# Shaping a minibinder for a bacterial fasciclin domain protein

The target was a bacterial fasciclin domain-containing protein. Its binding site combined a patch of strand and loop with helices and loops nearer the N-terminus.

Target sequence: MYQPRTPSNIRTAPLRLFWGLLALALVASACGGEDGPPARSGAAFDAGPNLVQLAQSDAEFSTLVDAVVTADLVGTLSGTDEFTVFAPTNDAFEATLSELGITAEQLLADKAQLTDILLNHVTPGVVLADQVIALDGGTVTTVFGDRLAIDGTSIGGANLTATDLLANNGVIHVIDSVLLPSPAASGGGEQ

Starting minibinder, 92 residues: SDKELLEYIVEDIEYAYKRGREEGVLPLKLSELYKYMRNMKRLYKLLGKMAELFDKNGVEWMEENQWLYIELAEDLSEEKLKEIIEEAIKAV

Co-folded model of the target and the binder:
Amino acid sequence: MYQPRTPSNIRTAPLRLFWGLLALALVASACGGEDGPPARSGAAFDAGPNLVQLAQSDAEFSTLVDAVVTADLVGTLSGTDEFTVFAPTNDAFEATLSELGITAEQLLADKAQLTDILLNHVTPGVVLADQVIALDGGTVTTVFGDRLAIDGTSIGGANLTATDLLANNGVIHVIDSVLLPSPAASGGGEQ
Amino acid sequence: SDKELLEYIVEDIEYAYKRGREEGVLPLKLSELYKYMRNMKRLYKLLGKMAELFDKNGVEWMEENQWLYIELAEDLSEEKLKEIIEEAIKAV
């Protein structure tokens, strides 16, 4: 009886379609050559990307990357310490800024506030998605010091939309809204 | 630990070969490998060494969506695959 330790739904994916797509990408490009496939001597995994490089590799994080640069956090997030980053997309930034009635320019102009916001998206160490989800009903404490509530696949009111994007110094989880510091800004009487 | 990581991967290899390599690939989830290594830089060094050894031994592989897929070609023996994995783990 088969008892896989990894999700078995990946094993039910159409492997022939999967390898067919790979073959089209790799083999079709060599249609005229007699040369063997190019050497892959660990080039894809040589050092791997750090968290900043990983975020830079996808244009959907361009606002986040600009914010990290503006707040002078590149050195921290590209260093040797391991972090978990909850990364809002550009759409997530647009949605939150629209709700607040401010522009991205206004957000980036206040470096101290921007730093506080960005540190509220970072937690020390590597916390994988299954560990985040296992904390359902509890909290994750950010570098800023906020406790972000876990509710199913939501953290601090933001939905996890992609998870476990690995970097050589941490992990990125993609979220659909910005994690604003301290619930005190939201006011206690609103429903 | 390295020993627990080897046992983890070897169990998946043994299972795949016991089933006659039905899926044609062995998937390894990178986040699961991290749990045994507990260091991202070391994990990436391991992945690089695996890729190097796979290329040297004619083993097809790919990475997609934080998974490493190893093709279980008809001429790739269970013993050979285990040797490659063990060599990679020892190298990091």

All structures and binding effects here were a prediction model's plausible guesses, not measurements. Each step made one or two swaps in the template, meaning the best binder so far.

## Binder helices 1 and 3, and strand 2

Ala51Val/Glu63Lys had a far looser predicted grip than the starting design, which stayed the template. Binder Ala51 in helix 3 had grazed target Arg40, Gly42 and Phe45, while Glu63 in binder strand 2 rested on that same phenylalanine. The variant could not be placed reliably, so crowding by valine and repulsion between lysine and target Arg40 remained guesses.

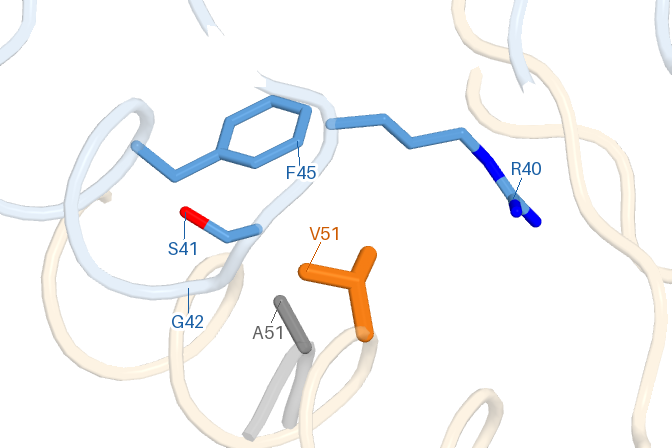
Ala51Val beside target Arg40, Gly42 and Phe45, with the old side chain gray, the new one orange and target residues blue. Each close-up shows one of several predicted models, with close polar atoms joined by dashes; the discussion ignores those that don't recur across predictions.

Compared with the template, Glu23Trp/Met40Tyr showed a large loss of predicted affinity and was dropped. Binder Glu23 in helix 1 had leaned on target Arg11. Binder Met40 in helix 3 had nestled among target Val126, Leu166, Asn168 and Gly170, its backbone hydrogen-bonded to target Glu82. Either new ring may have been too bulky, but no dependable pose emerged.

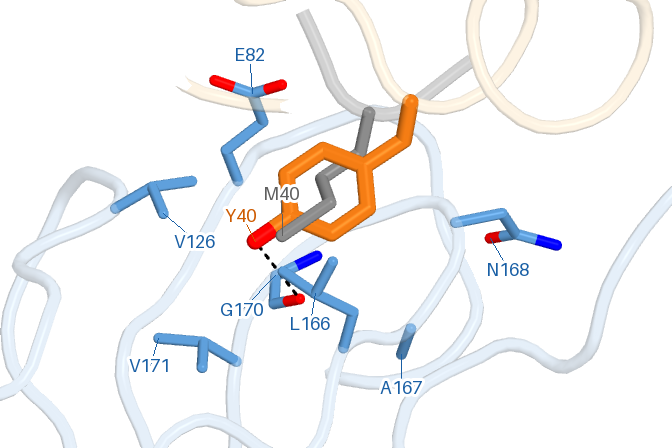
Met40Tyr among target Glu82, Val126, Leu166 and Asn168.

With Asp12Lys/Leu47Tyr, binding was expected to weaken sharply, and the template stood. Binder Asp12 in helix 1 had formed a salt bridge with target Arg5, and binder Leu47 in helix 3 had touched target Phe45. Lysine would put like charges together, though the uncertain pose and second swap left the cause open.

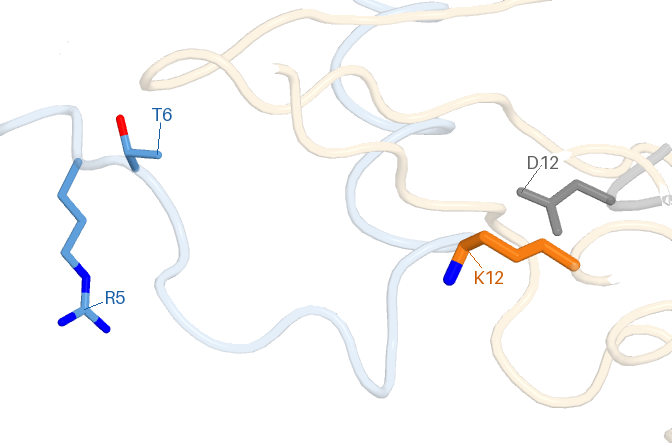
Asp12Lys near target Arg5 and Thr6.

## Around target Leu166 and Phe45

Gln66His was predicted to bind more strongly than the template and replaced it. In a binder loop, glutamine had contacted only target Leu165. Histidine also reached target Leu166 and hydrogen-bonded to its backbone, plausibly anchoring the loop to that strand. Elsewhere, binder Tyr44 gained target Ala47, and binder Glu63 left target Phe45.

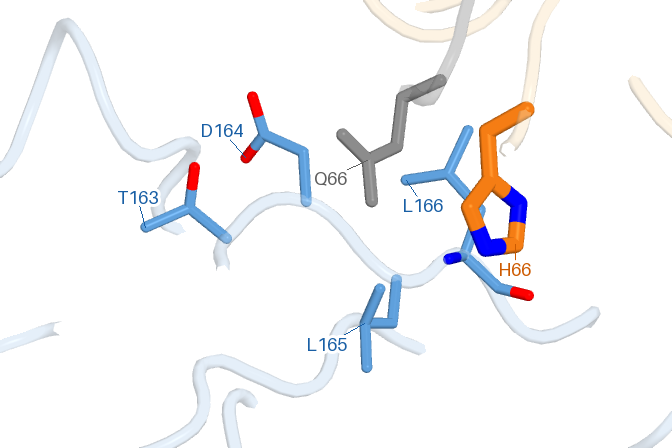
Gln66His alongside target Asp164, Leu165 and Leu166.

The modelled grip of Glu11Gly/Gly48Ala was about the same as before, so neither swap was kept. Binder position 11 in helix 1 lost a faint touch on target Tyr2. In binder helix 3, alanine's methyl met target Phe45 and Asp46, where glycine had only skimmed the ring. The added packing brought no net benefit.

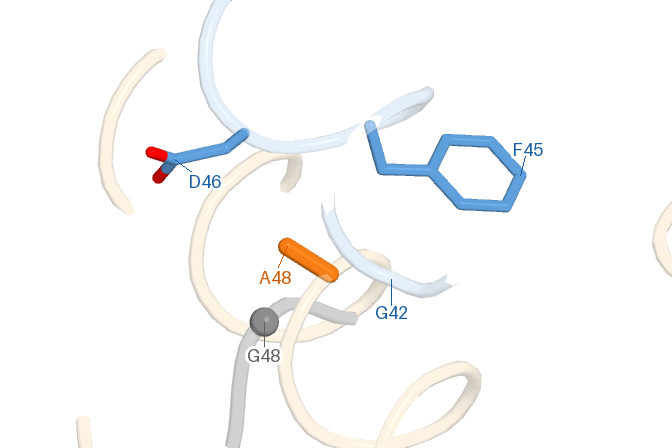
Gly48Ala next to target Gly42, Phe45 and Asp46.

Against the template, Met40Pro/Lys41Arg gained predicted affinity, and both helix 3 swaps were carried forward. Proline kept target Glu82, Val126 and Asn168 but gave up Leu166, Gly170 and the backbone hydrogen bond, which it cannot donate. Arginine preserved lysine's backbone-to-backbone bond with target Asn168, touched Asn169 and added a hydrogen bond to the backbone of target Gly79. That reach may have helped, but neither swap was tested alone.

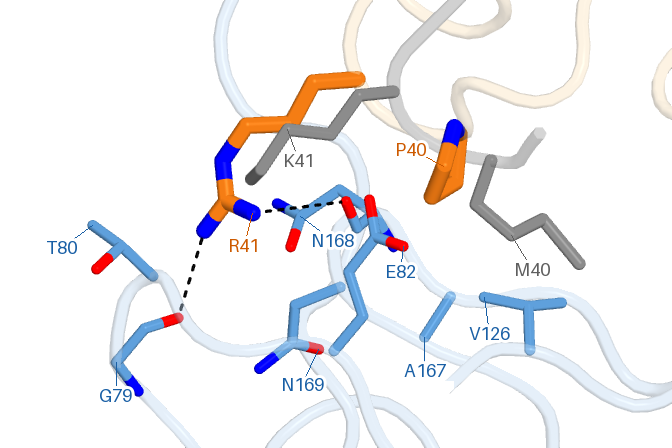
Met40Pro/Lys41Arg with target Gly79, Glu82, Val126, Asn168 and Asn169.

When Tyr8Thr/Tyr44Arg was applied, computed binding weakened greatly, and the pair was discarded. Binder Tyr8 in helix 1 had hydrogen-bonded to target Arg5. Binder Tyr44 in helix 3 had lain among target Gly48, Pro49, Ala167 and Asn168 while bonding to the Leu166 backbone. No trustworthy pose resulted, perhaps because arginine could not replace a ring bridging two target segments.

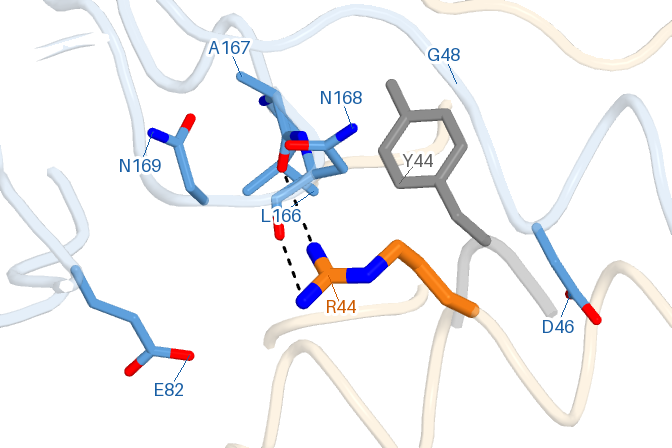
Tyr44Arg amid target Gly48, Leu166, Ala167 and Asn168.

## Binder helix 2 and contacts near the target's N-terminus

Tyr34Ile came out weaker than the template in the prediction and was set aside. In binder helix 2, tyrosine had covered the hydrophobic target trio Val126, Leu128 and Leu166. The shorter, branched isoleucine missed Val126, and binder Arg41 lost its packing against target Asn168.

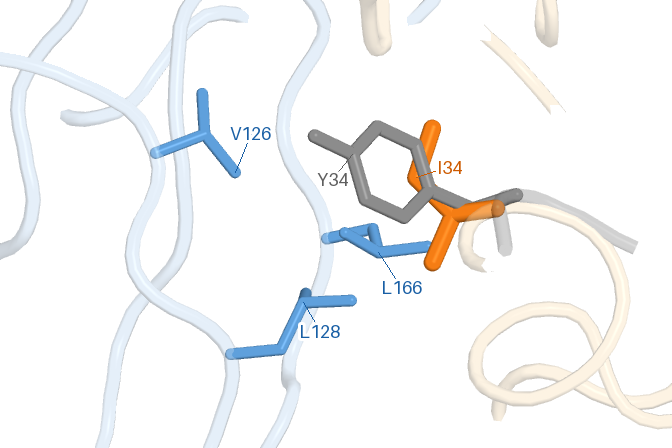
Tyr34Ile facing target Val126, Leu128 and Leu166.

Tyr69Val's predicted hold was neither clearly tighter nor looser, leaving the template in place. The tyrosine in binder strand 3 had rested against target Ile10 and Phe18, whereas valine found no lasting partner. Those contacts seemed dispensable, although a new one between binder Glu71 and target Leu15 may have compensated.

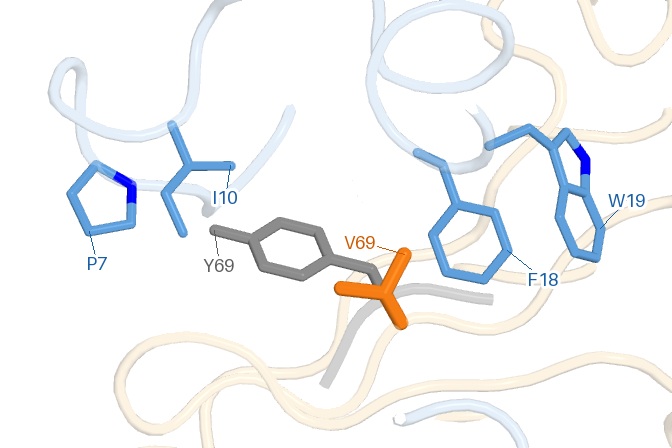
Tyr69Val near target Ile10, Phe18 and Trp19.

Relative to the template, Tyr8Phe/Tyr34Asp suffered a large loss of computed affinity and was rejected. Without its hydroxyl, binder residue 8 no longer held target Arg5. Aspartate retained only Leu166 of the target trio, and the binder shifted. A charge on that greasy patch was probably costly, though either swap could have contributed.

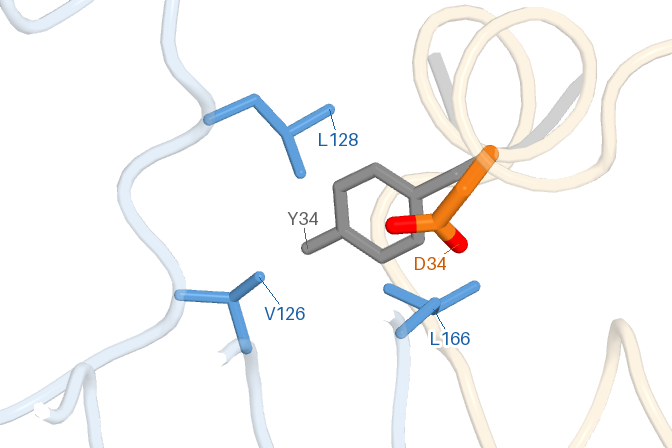
Tyr34Asp beside target Val126, Leu128 and Leu166.

With Tyr34Met, binding was expected to stay roughly unchanged, and tyrosine was retained. Like isoleucine, methionine kept target Leu128 and Leu166 but missed Val126, so that lost contact alone could not explain isoleucine's setback. A flexible, unbranched chain perhaps fitted the patch more comfortably.

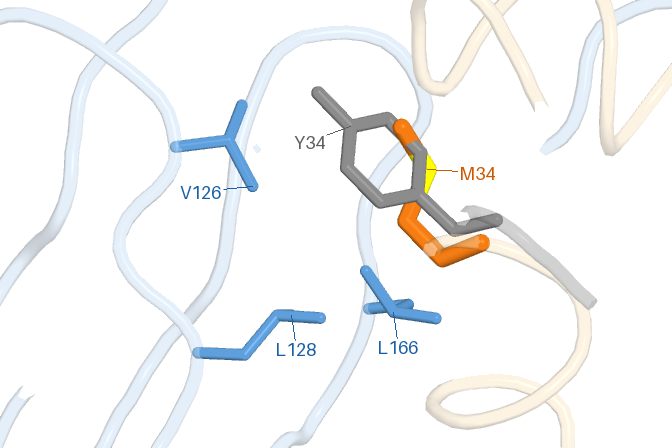
Tyr34Met with target Val126, Leu128 and Leu166.

Glu23Trp/Ser31Thr was modelled as far weaker than the template and went no further. Tryptophan traded the glutamate's salt bridge with target Arg11 for contact with target Leu15. In binder helix 2, threonine kept serine's contact with target Asp164 and added Leu128. Both variants carrying Trp23 fared badly, which cast suspicion on it without isolating it.

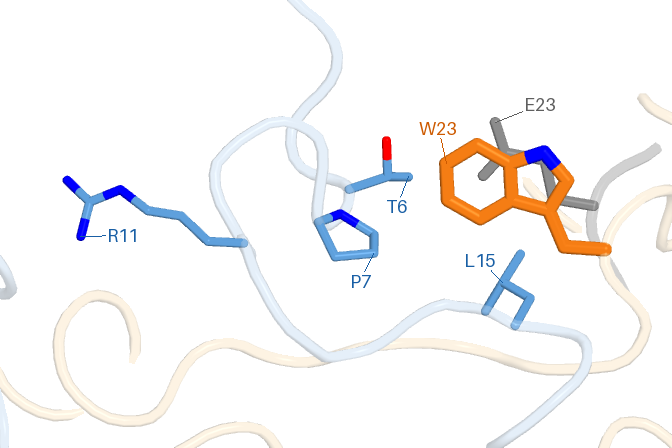
Glu23Trp near target Arg11 and Leu15.

## Along the target's Leu166 strand and Phe45 helix

Arg19Glu/His66Gln tightened the predicted grip and became the template. Binder residue 19 in helix 1 had no stable target contact in either form. Binder His66 by now touched target Leu54 and Leu165 without its earlier hydrogen bond, and glutamine dropped Leu54 but recovered both packing and the backbone bond at Leu166. Both gains involving position 66 thus coincided with that bond, suggesting it mattered more than the residue supplying it. The charge reversal at 19 could also have contributed.

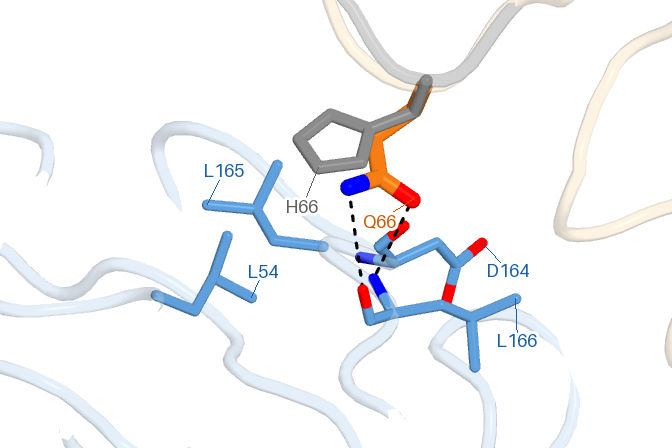
His66Gln beside target Leu54, Leu165 and Leu166.

Next to this template, Leu30Val/Leu43Phe showed a steep fall in predicted affinity and was abandoned. The leucines, in binder helices 2 and 3, had only brushed target Leu166, and both replacements sat against it more firmly. However, binder Arg41 lost its backbone bond to target Asn168 while gaining contact with Thr80. The repacking may have displaced a more valuable interaction.

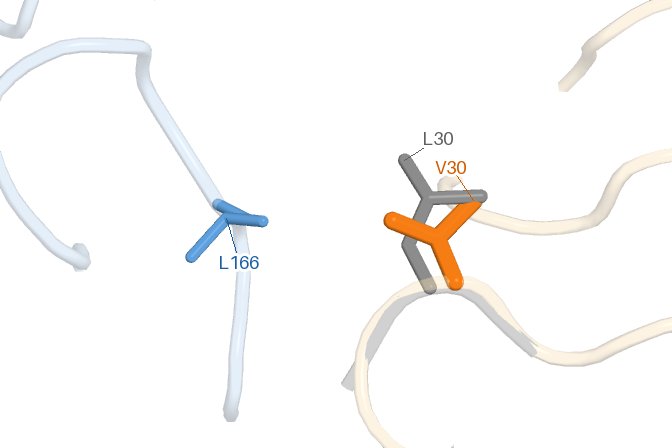
Leu30Val next to target Leu166.

Under Glu63Asp, modelled binding persisted about unchanged, and the swap was not adopted. The shorter acid in binder strand 2 still met target Phe45, suggesting that length mattered little there, although binder Met62 slipped off target Leu22.

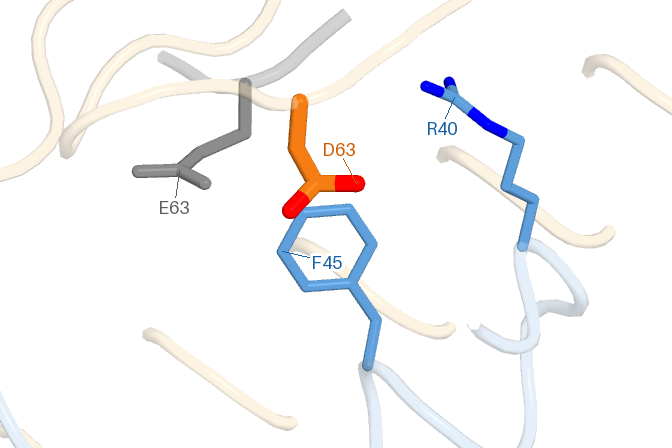
Glu63Asp near target Arg40 and Phe45.

Leu30Lys/Lys45Arg was predicted to be roughly equivalent to the template, which was kept. Before and after, binder residue 30 only skimmed target Leu166, as binder residue 45 in helix 3 did target Asp46. Such peripheral positions presumably left room for long, charged side chains.

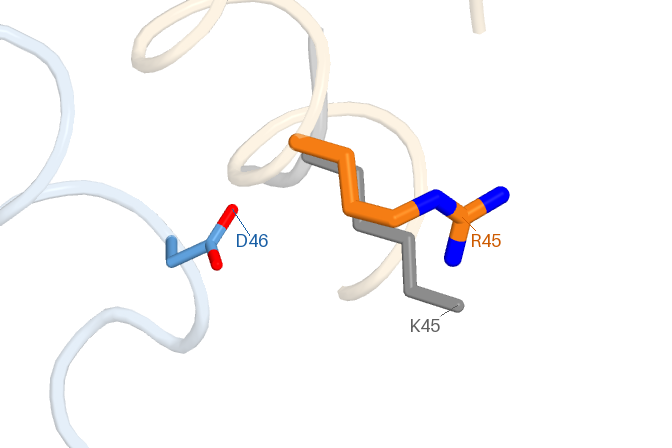
Lys45Arg beside target Asp46.

## The whole interface

The best design carried Arg19Glu/Met40Pro/Lys41Arg, with position 66 back at glutamine. It was predicted to bind far better than the start, with a confidently modelled interface.

Final sequence: SDKELLEYIVEDIEYAYKEGREEGVLPLKLSELYKYMRNPRRLYKLLGKMAELFDKNGVEWMEENQWLYIELAEDLSEEKLKEIIEEAIKAV

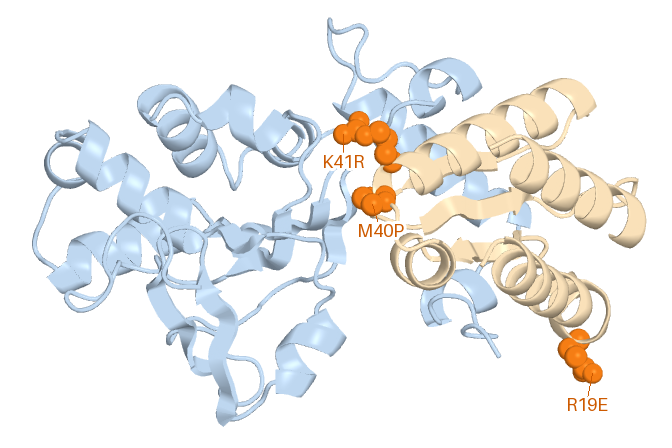
The final complex, with the target pale blue, the binder pale orange and side chains that differ from the start as orange spheres.

The predictions favored a binder that hydrogen-bonded to the target's backbone: Tyr44 and a polar residue at 66 to target Leu166, and Arg41, paired with Pro40, to target Gly79 and Asn168. They also favored tyrosine or methionine over isoleucine at binder position 34. Evidence from paired swaps suggested keeping binder Asp12 and Glu23 opposite target arginines, along with Tyr8.

Binder positions 11, 45, 48 and 69 tolerated the swaps tried, as did 63 for aspartate and 30 for lysine. The changes to avoid, as far as paired swaps could show, were charge at 34 or 44, charge reversal at 12 or 63, and extra bulk at 23, 40, 43 or 51. Above all, the predictions favored preserving the backbone hydrogen bonds around target Leu166 and Asn168 over simply adding packing.